# Editing a nanobody against a DUF86 domain-containing protein

The target, a DUF86 domain-containing protein: MTPAEAEAILALNDEIATALELRLDEAAFRSDWRVRFAAERVIERVFQATEAIDADRRESYFGVDGARYLRGLRNRLSHNYLATDYDIIWETISVDLPAVSDRLSDDATAAKTVLADAIAESAGNEDEWRGAHLRPTRNVDN

The starting nanobody: QVQLQESGGGLVQPGGSLRLSCAASGTTVSASLMGWYRQAPGKERELVASISRFGVTRYAESVEGRFTISRDNVKNTLYLQMNSLKPEDTAMYYCRDALSNSWGQGTQVTVSS

In silico complex, binder last:
Amino acid sequence: MTPAEAEAILALNDEIATALELRLDEAAFRSDWRVRFAAERVIERVFQATEAIDADRRESYFGVDGARYLRGLRNRLSHNYLATDYDIIWETISVDLPAVSDRLSDDATAAKTVLADAIAESAGNEDEWRGAHLRPTRNVDN
Amino acid sequence: QVQLQESGGGLVQPGGSLRLSCAASGTTVSASLMGWYRQAPGKERELVASISRFGVTRYAESVEGRFTISRDNVKNTLYLQMNSLKPEDTAMYYCRDALSNSWGQGTQVTVSS
């Protein structure tokens, strides 16, 4: 597991944590466009994170058909004709991503160690690395 | 191209049973969120049952305990076993592949005394 892959795994874990919060209230999902918008953004960011994860790890998390499922779902979202697909968005948030979370947990723990070690090593070499790390990302807990 | 073909509808008396089938091509039923929907005259189309690619099933409250969704991955076919049918179950029943947003043509179920 490289530091870059560890960052992707933790980003994936963070987006799934948002899905676990959103699934607590199906009524809000069905009645509030803001909740549905948040769910759509979670799915988009899950797809983006998986692109930096090795193919074998992706398959272990998402299953044999999981990559095809996520690509198909993301393609549906990108056409922006989505009002009729709340059921698949909800099932992804409430069932699919929680199942991925269970399969991810050991690697998420390992990824924290990989990044902690990389941060400690780079603290001794920080002077010359690329200073433009203005990433518009959420806080990633170490 | 995804094609979905429903069959197994018909006329049945209250308390009877029917099994609907949905033969799929151009998609794999185990790789998508598959579902049965129904629409009665003058009403909106509603979800009856769904099965996720992980095999998690969901049912409308009105059919829970009476209907069972299942799939056969070898035949690439989705099923709806409908038991203890009521007049309120009278509707056109549709198979759906949610991933491609593909629908079948529908099969009519009529429950009358």
């Amino acid at each position: 597991m490289t530091p870059a892959e560890a960052e992707a795994i933790l980003a994936l874990n963070d987006e799934i944590a948002t899905a676990l919060e959103l699934r607590l209230d199906e009524a809000a999902f069905r009645s509030d466009w803001r909740v549905r918008f948040a769910a759509e953004r979670v799915i988009e960011r899950v797809f983006q994170a998986t692109e930096a994860i090795d193919a074998d790890r992706r398959e272990s998390y998402f299953g044999v058909d999981g990559a095809r499922y996520l690509r198909g779902l993301r393609n549906r979202l990108s056409h922006n004709y989505l009002a009729t697909d709340y059921d698949i968005i909800w099932e992804t948030i409430s069932v699919d991503l929680p199942a991925v979370s269970d399969r991810l947990s050991d690697d998420a723990t390992a990824a924290k160690t990989v990044l902690a070690d990389a941060i400690a090593e780079s603290a001794g070499n920080e002077d010359e690395w690329r200073g433009a790390h203005l990433r518009p990302t959420r806080n990633v807990d170490n | 191209q995804v094609q979905l073909q429903e069959s197994g509808g018909g006329l049945v008396q209250p308390g009877g049973s029917l099994r609907l089938s949905c033969a799929a091509s151009g998609t794999t039923v185990s790789a998508s969120l598959m579902g049965w929907y129904r629409q009665a005259p003058g009403k909106e189309r509603e979800l009856v049952a769904s099965i996720s690619r992980f095999g998690v099933t969901r049912y409308a409250e009105s059919v829970e305990g009476r209907f069972t969704i299942s799939r056969d991955n070898v035949k690439n076919t989705l099923y709806l076993q409908m038991n203890s049918l009521k007049p309120e179950d009278t509707a056109m029943y549709y198979c759906r592949d949610a991933l491609s947003n593909s629908w079948g043509q529908g099969t009519q179920v009529t429950v009358s005394s």

The target's site is mostly helical. It offers nonpolar surface (F62, Y69, L73, I88, V95) among acidic residues (D65, E91, D96) and basic ones (R68, R76, R103).

All structures and binding outcomes here are computed predictions, not experimental measurements. Numbering is sequential along each chain, without an antibody scheme. Each step edits the baseline, meaning the best nanobody so far. Below, residues belong to the binder unless identified as the target's.

## Step 1: S30→R/L33→V/R53→I/F54→Y

True or false: these edits change predicted binding very little?

Result: False; it deteriorates, and the variant cannot be placed reliably. In CDR2, R53 hydrogen-bonds to the target's F62 backbone and forms a salt bridge with target D96. Isoleucine's side chain can do neither, a plausible cost, though the other edits may contribute.

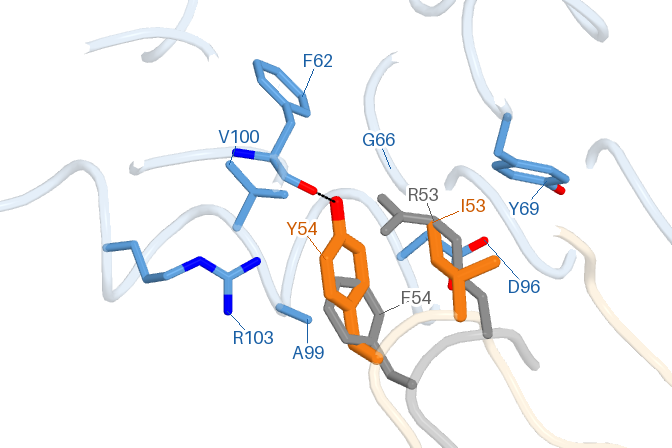
F54→Y and R53→I near target F62, Y69 and D96, with old side chains gray, new ones orange and target residues blue. In every panel, a dashed line is a polar contact in that particular model; the description keeps to bonds found in a majority of the models.

## Step 2: R53→Y/V56→T/L99→V/N101→S

Does this set raise, lower or preserve predicted binding?

Result: It lowers it, leaving no dependable pose. In CDR3, L99 rests against target Y69, G72, L73 and I88, which the shorter valine may struggle to reach. Threonine also adds polarity where V56 meets target V95.

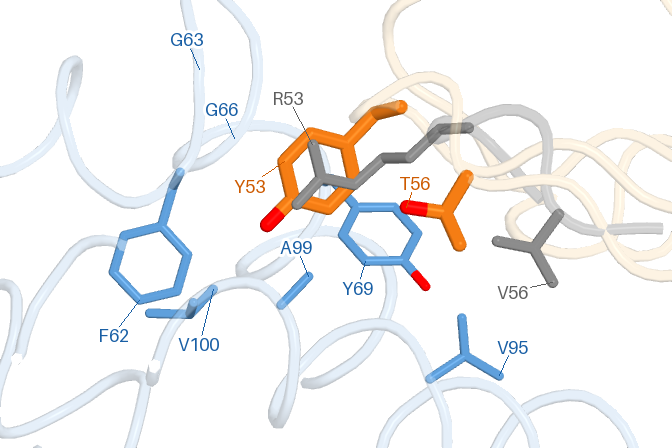
R53→Y and V56→T near target F62, Y69 and V95.

## Step 3: S30→L/S52→N/R53→M

Is the prediction a gain, a loss or a wash?

Result: A loss, with the binder's placement uncertain. S30 and S52 make little contact beforehand, so suspicion falls on methionine, which lacks R53's charge and hydrogen-bond donors.

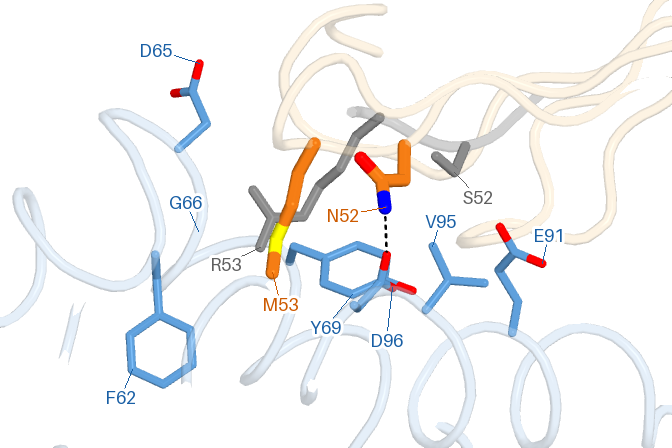
R53→M and S52→N near target F62, E91 and D96.

## Step 4: A31→M/R53→P/R96→I

Do these edits hurt or help modelled binding?

Result: They hurt, and no clear pose emerges. Proline cannot reproduce R53's polar contacts and may distort CDR2. Methionine may crowd target D65, while isoleucine cannot keep R96's salt bridge to target D85.

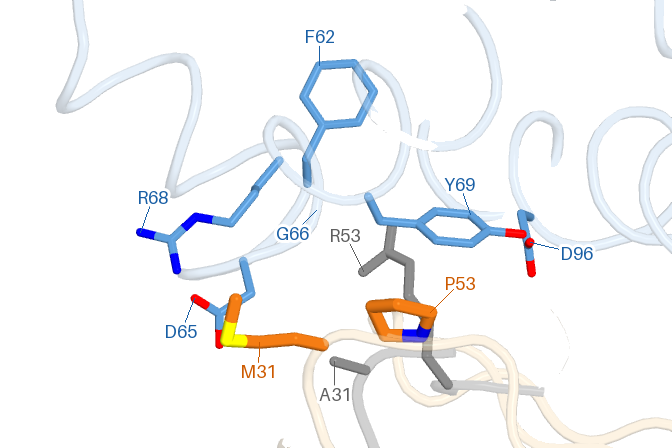
R53→P and A31→M near target F62, D65 and Y69.

## Step 5: F54→T/R58→K

Suppose both edits are present. Is the nanobody predicted to be a poorer binder?

Result: No, a better one, and it becomes the baseline. The edited positions do not explain why: T54 gives up F54's packing on target D96, A99 and R103, and K58 loses R58's salt bridges to target E26 and E91. Elsewhere, N101 leaves target R76, but S30 gains a hydrogen bond to target D65 and R96 a salt bridge to target D87, which may compensate.

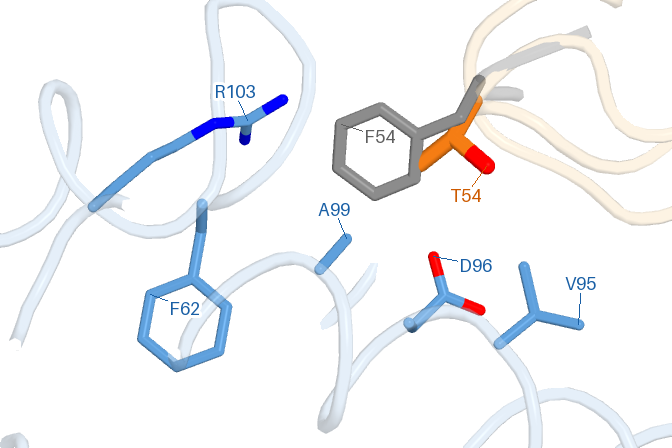
F54→T near target D96, A99 and R103.

## Step 6: T28→A/S30→T/R53→Y

Is this variant expected to bind more tightly than the baseline?

Result: Yes, and all three edits carry forward. Y53 gives up the salt bridge but keeps the bond to the target's F62 backbone, and its packing extends to target D65 and G66. T30 still bonds to target D65, while A28 trades a hydrogen bond for packing on target R68. The ring's broader contact may help, although tyrosine also appears in step 2's loss, so context matters.

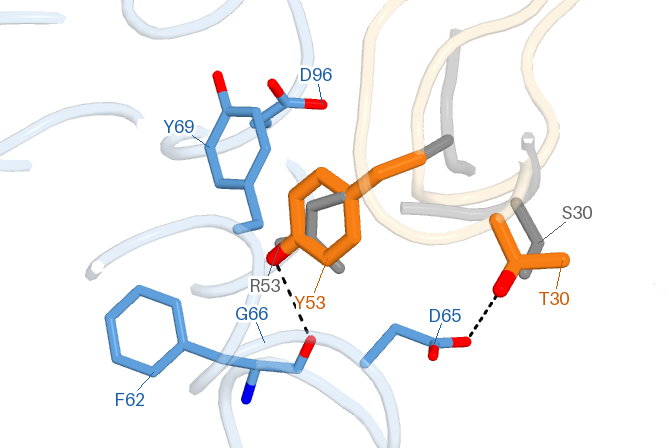
R53→Y and S30→T near target F62, D65, G66 and Y69.

## Step 7: T30→S/Y53→R/K58→R

True or false: restoring these starting residues hardly alters predicted binding?

Result: False; it deteriorates sharply, without a trustworthy pose. The edits remove Y53's ring and replace K58, which by now pairs with target E91. Residues tolerated at the start may fit less well alongside A28 and T54.

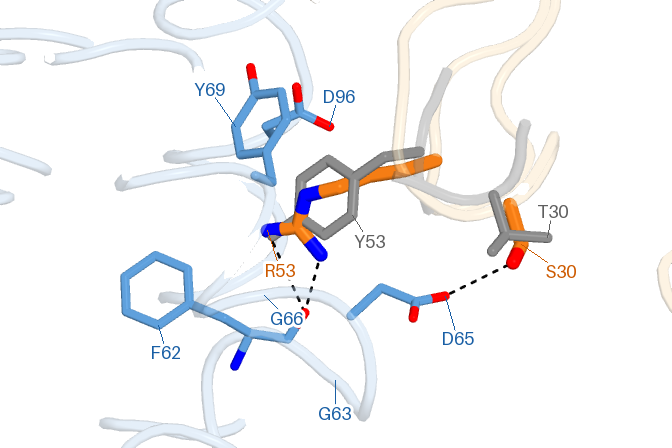
Y53→R and T30→S near target F62, D65 and Y69.

## Step 8: Y53→H/T54→F/V56→Q/N101→D

Is computed binding raised, lowered or preserved?

Result: Raised, making this the baseline. H53 retains the bond to the target's F62 backbone and the contact with target Y69. Where T54 only grazes the surface, F54 nestles against target F62, D96, A99, V100 and R103. Q56 stays on target V95, and D101 brings a negative charge against target R76.

A98 also gains contact with target I88, while L33, S52 and R96 give up contacts. Aromatic packing and complementary charge are plausible benefits, but neither is isolated.

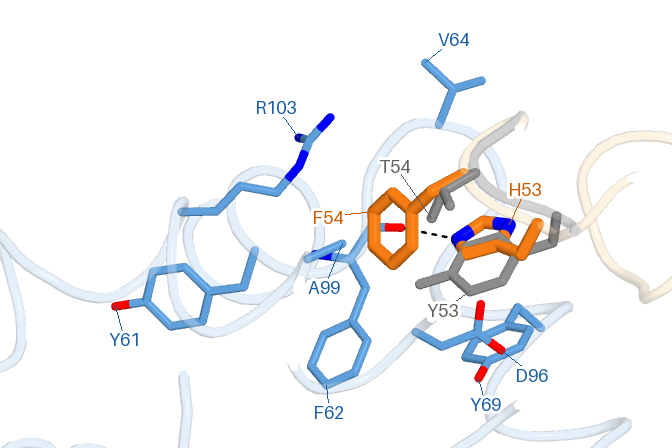
Y53→H and T54→F near target F62, Y69, A99 and R103.

## Step 9: A28→T/Q56→V/R96→N

A quick check on predicted binding: gain, loss or wash?

Result: Gain, and the edits are kept. Position 28 remains peripheral, and V56 covers target V95 as glutamine does. N96 has no lasting contact, but it removes a positive charge near target R76, possibly easing repulsion. Step 4 removes that charge too, though its other edits may mask any benefit. A31 now also meets target Y69.

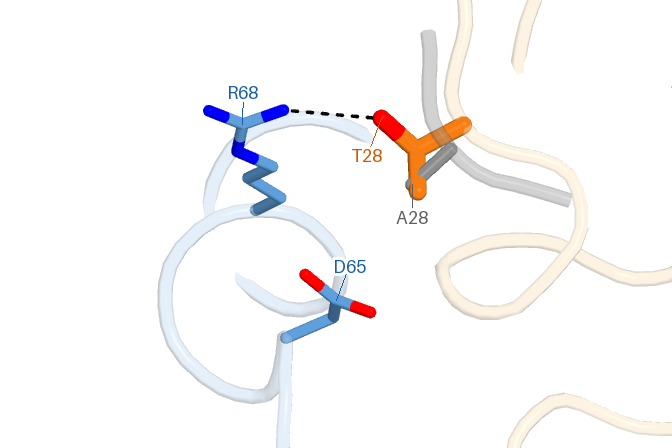
A28→T near target D65 and R68.

## Step 10: T30→S/A31→G/V56→Q/A98→L

Does this combination hurt or help predicted binding?

Result: It hurts greatly. G31 loses most of alanine's contact with target R68 and Y69 and may loosen CDR1. The other edited positions keep their partners, while D101 leaves target R76 and S52 gains a hydrogen bond to target D96. These modest changes do not fully explain so large a drop.

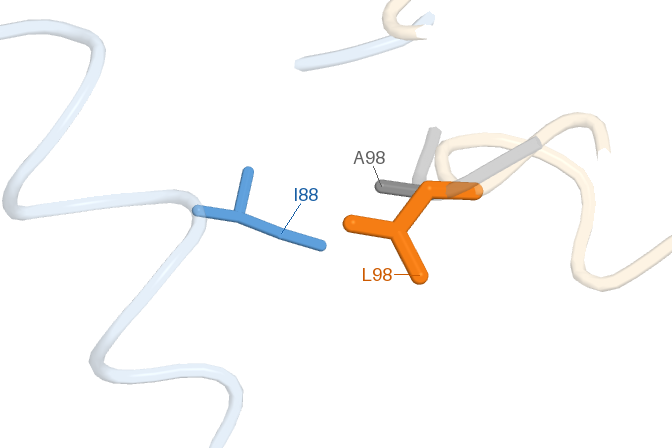
A98→L beside target I88.

## Step 11: T30→V/S52→Q/L99→Y

With these edits present, is a poorer binder expected?

Result: Yes, a much poorer one, whose position is unresolved. Valine lacks the hydroxyl that T30 offers target D65. Tyrosine may be too bulky for L99's place against target Y69, G72 and L73.

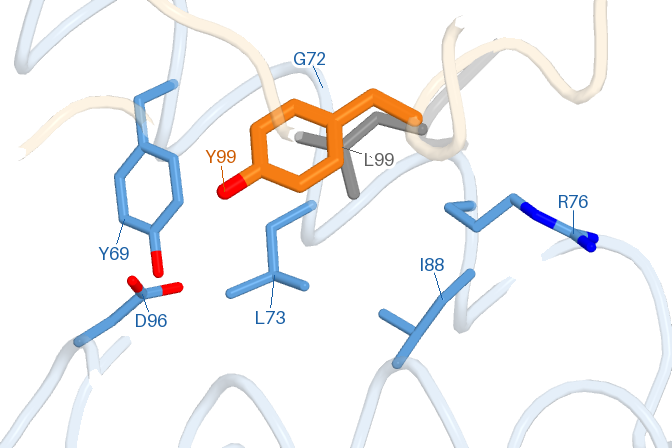
L99→Y, overlaid on the baseline's pose, near target Y69, G72 and L73.

## Step 12: H53→A/F54→E/K58→R

Does modelled binding become tighter than the baseline's?

Result: No, far weaker, with no reliable arrangement. Alanine cannot supply H53's hydrogen bond, and glutamate replaces F54's ring with a charge that target D96 probably repels.

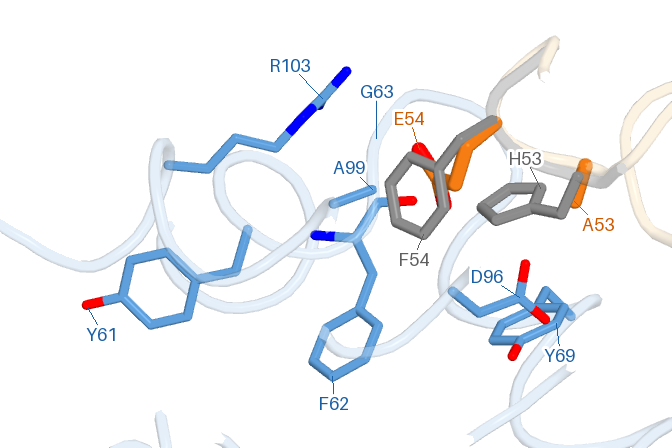
F54→E and H53→A, overlaid on the baseline's pose, near target F62, Y69 and D96.

## Step 13: T30→H/H53→L/A98→K/L99→E

True or false: computed binding stays about the same?

Result: False; it falls steeply, and the binder shifts. H30 keeps the bond to target D65, but L53 loses the one to target F62, and K98 has no stable partner. E99 leaves leucine's patch and sits near the like-charged target D85. F54 also slips off target A99 and R103, and new contacts from L33 and S52 apparently cannot compensate.

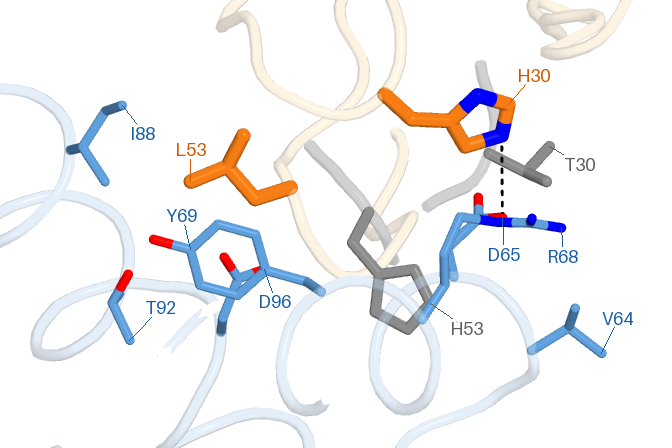
H53→L and T30→H near target D65, R68, Y69 and I88.

## Step 14: F54→V/L99→T

Does this pair raise, lower or preserve expected binding?

Result: It lowers it greatly, and the pose becomes uncertain. Both edits shrink hydrophobic side chains that lie against the target, suggesting that at least one needs its bulk in this baseline.

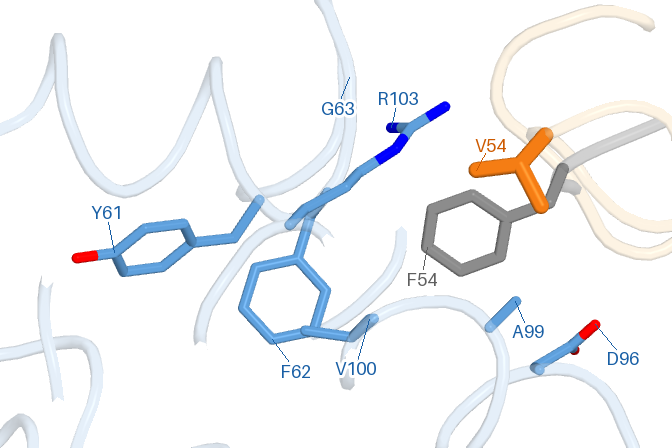
F54→V near target F62, A99, V100 and R103.

## Step 15: H53→R/L99→E

Gain, loss or wash for predicted affinity?

Result: A large loss, with no settled placement. Arginine is tolerated at position 53 in early baselines, so the likelier cause is glutamate's charge at the nonpolar patch around target L73.

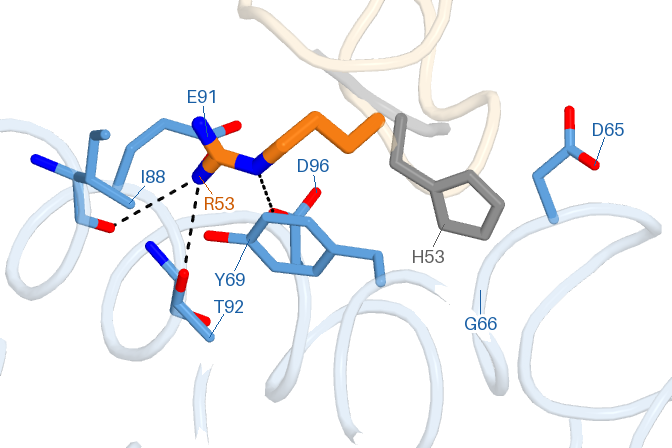
H53→R near target D65, Y69 and D96.

## Step 16: T28→E/F54→K/A98→Q

Are these edits predicted to hurt or help binding?

Result: They hurt badly, leaving the new contacts unknown. Lysine replaces F54's flat ring with a charge that may repel target R103, and glutamine may crowd A98's spot beside target I88.

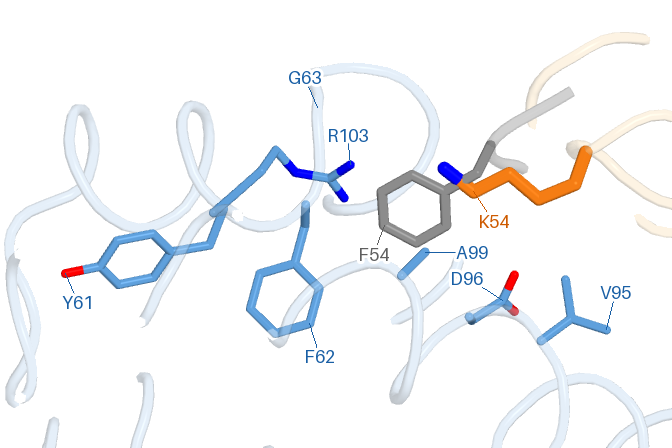
F54→K near target F62, D96 and R103.

## Step 17: H53→R/K58→R

Suppose both arginines return. Is the predicted binder poorer?

Result: Yes, far poorer, and it cannot be positioned with confidence. Arginine could in principle bond to the target's F62 backbone or pair with target E91, so size or geometry may be the obstacle at either position.

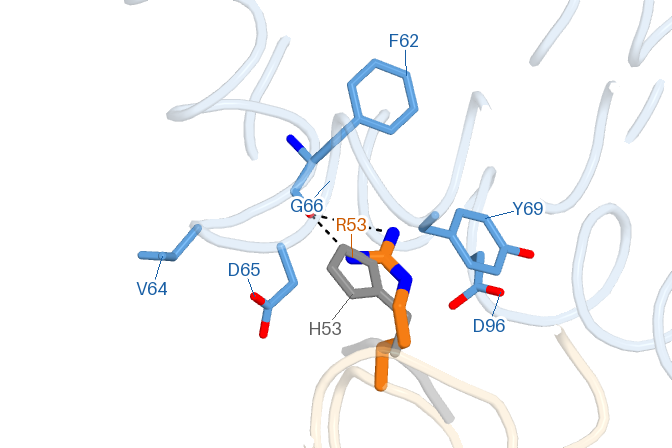
H53→R near target F62, Y69 and D96.

## Which design comes out best?

The design from step 9 does, carrying S30→T/R53→H/R58→K/R96→N/N101→D relative to the start. Its predicted binding is far better than the starting design's, and its interface is modelled with confidence.

Its sequence: QVQLQESGGGLVQPGGSLRLSCAASGTTVTASLMGWYRQAPGKERELVASISHFGVTKYAESVEGRFTISRDNVKNTLYLQMNSLKPEDTAMYYCNDALSDSWGQGTQVTVSS

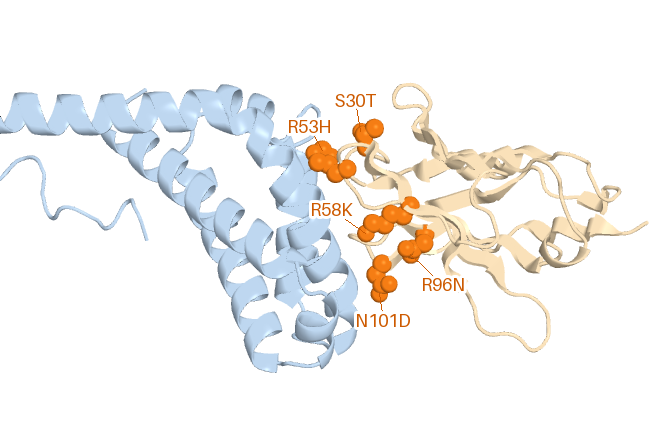
The final complex, with the target pale blue, the binder pale orange and side chains that differ from the start as orange spheres.

## What does this target want from a binder?

The predictions favor two hydrophobic anchors: F54 against target F62, A99 and V100, and L99 against target Y69, G72 and L73. Every variant replacing L99 fares worse, whereas threonine at 54 is tolerated in earlier baselines. Further nonpolar contacts come from A31 on target R68 and Y69, L33 on target E91, V56 on target V95 and A98 on target I88.

Around these, the predictions favor well-placed polar groups: T30 for target D65, a hydrogen-bonding ring such as H53 for the target's F62 backbone, and K58 for target E91. Near target R76, which bonds to A98's backbone, they favor neutral N96 and acidic D101.

They disfavor charges at 54 or 99, shrinking both anchors, nonpolar side chains at 53, and restoring arginine at both 53 and 58. Because every step combines edits, these preferences for individual positions remain inferences.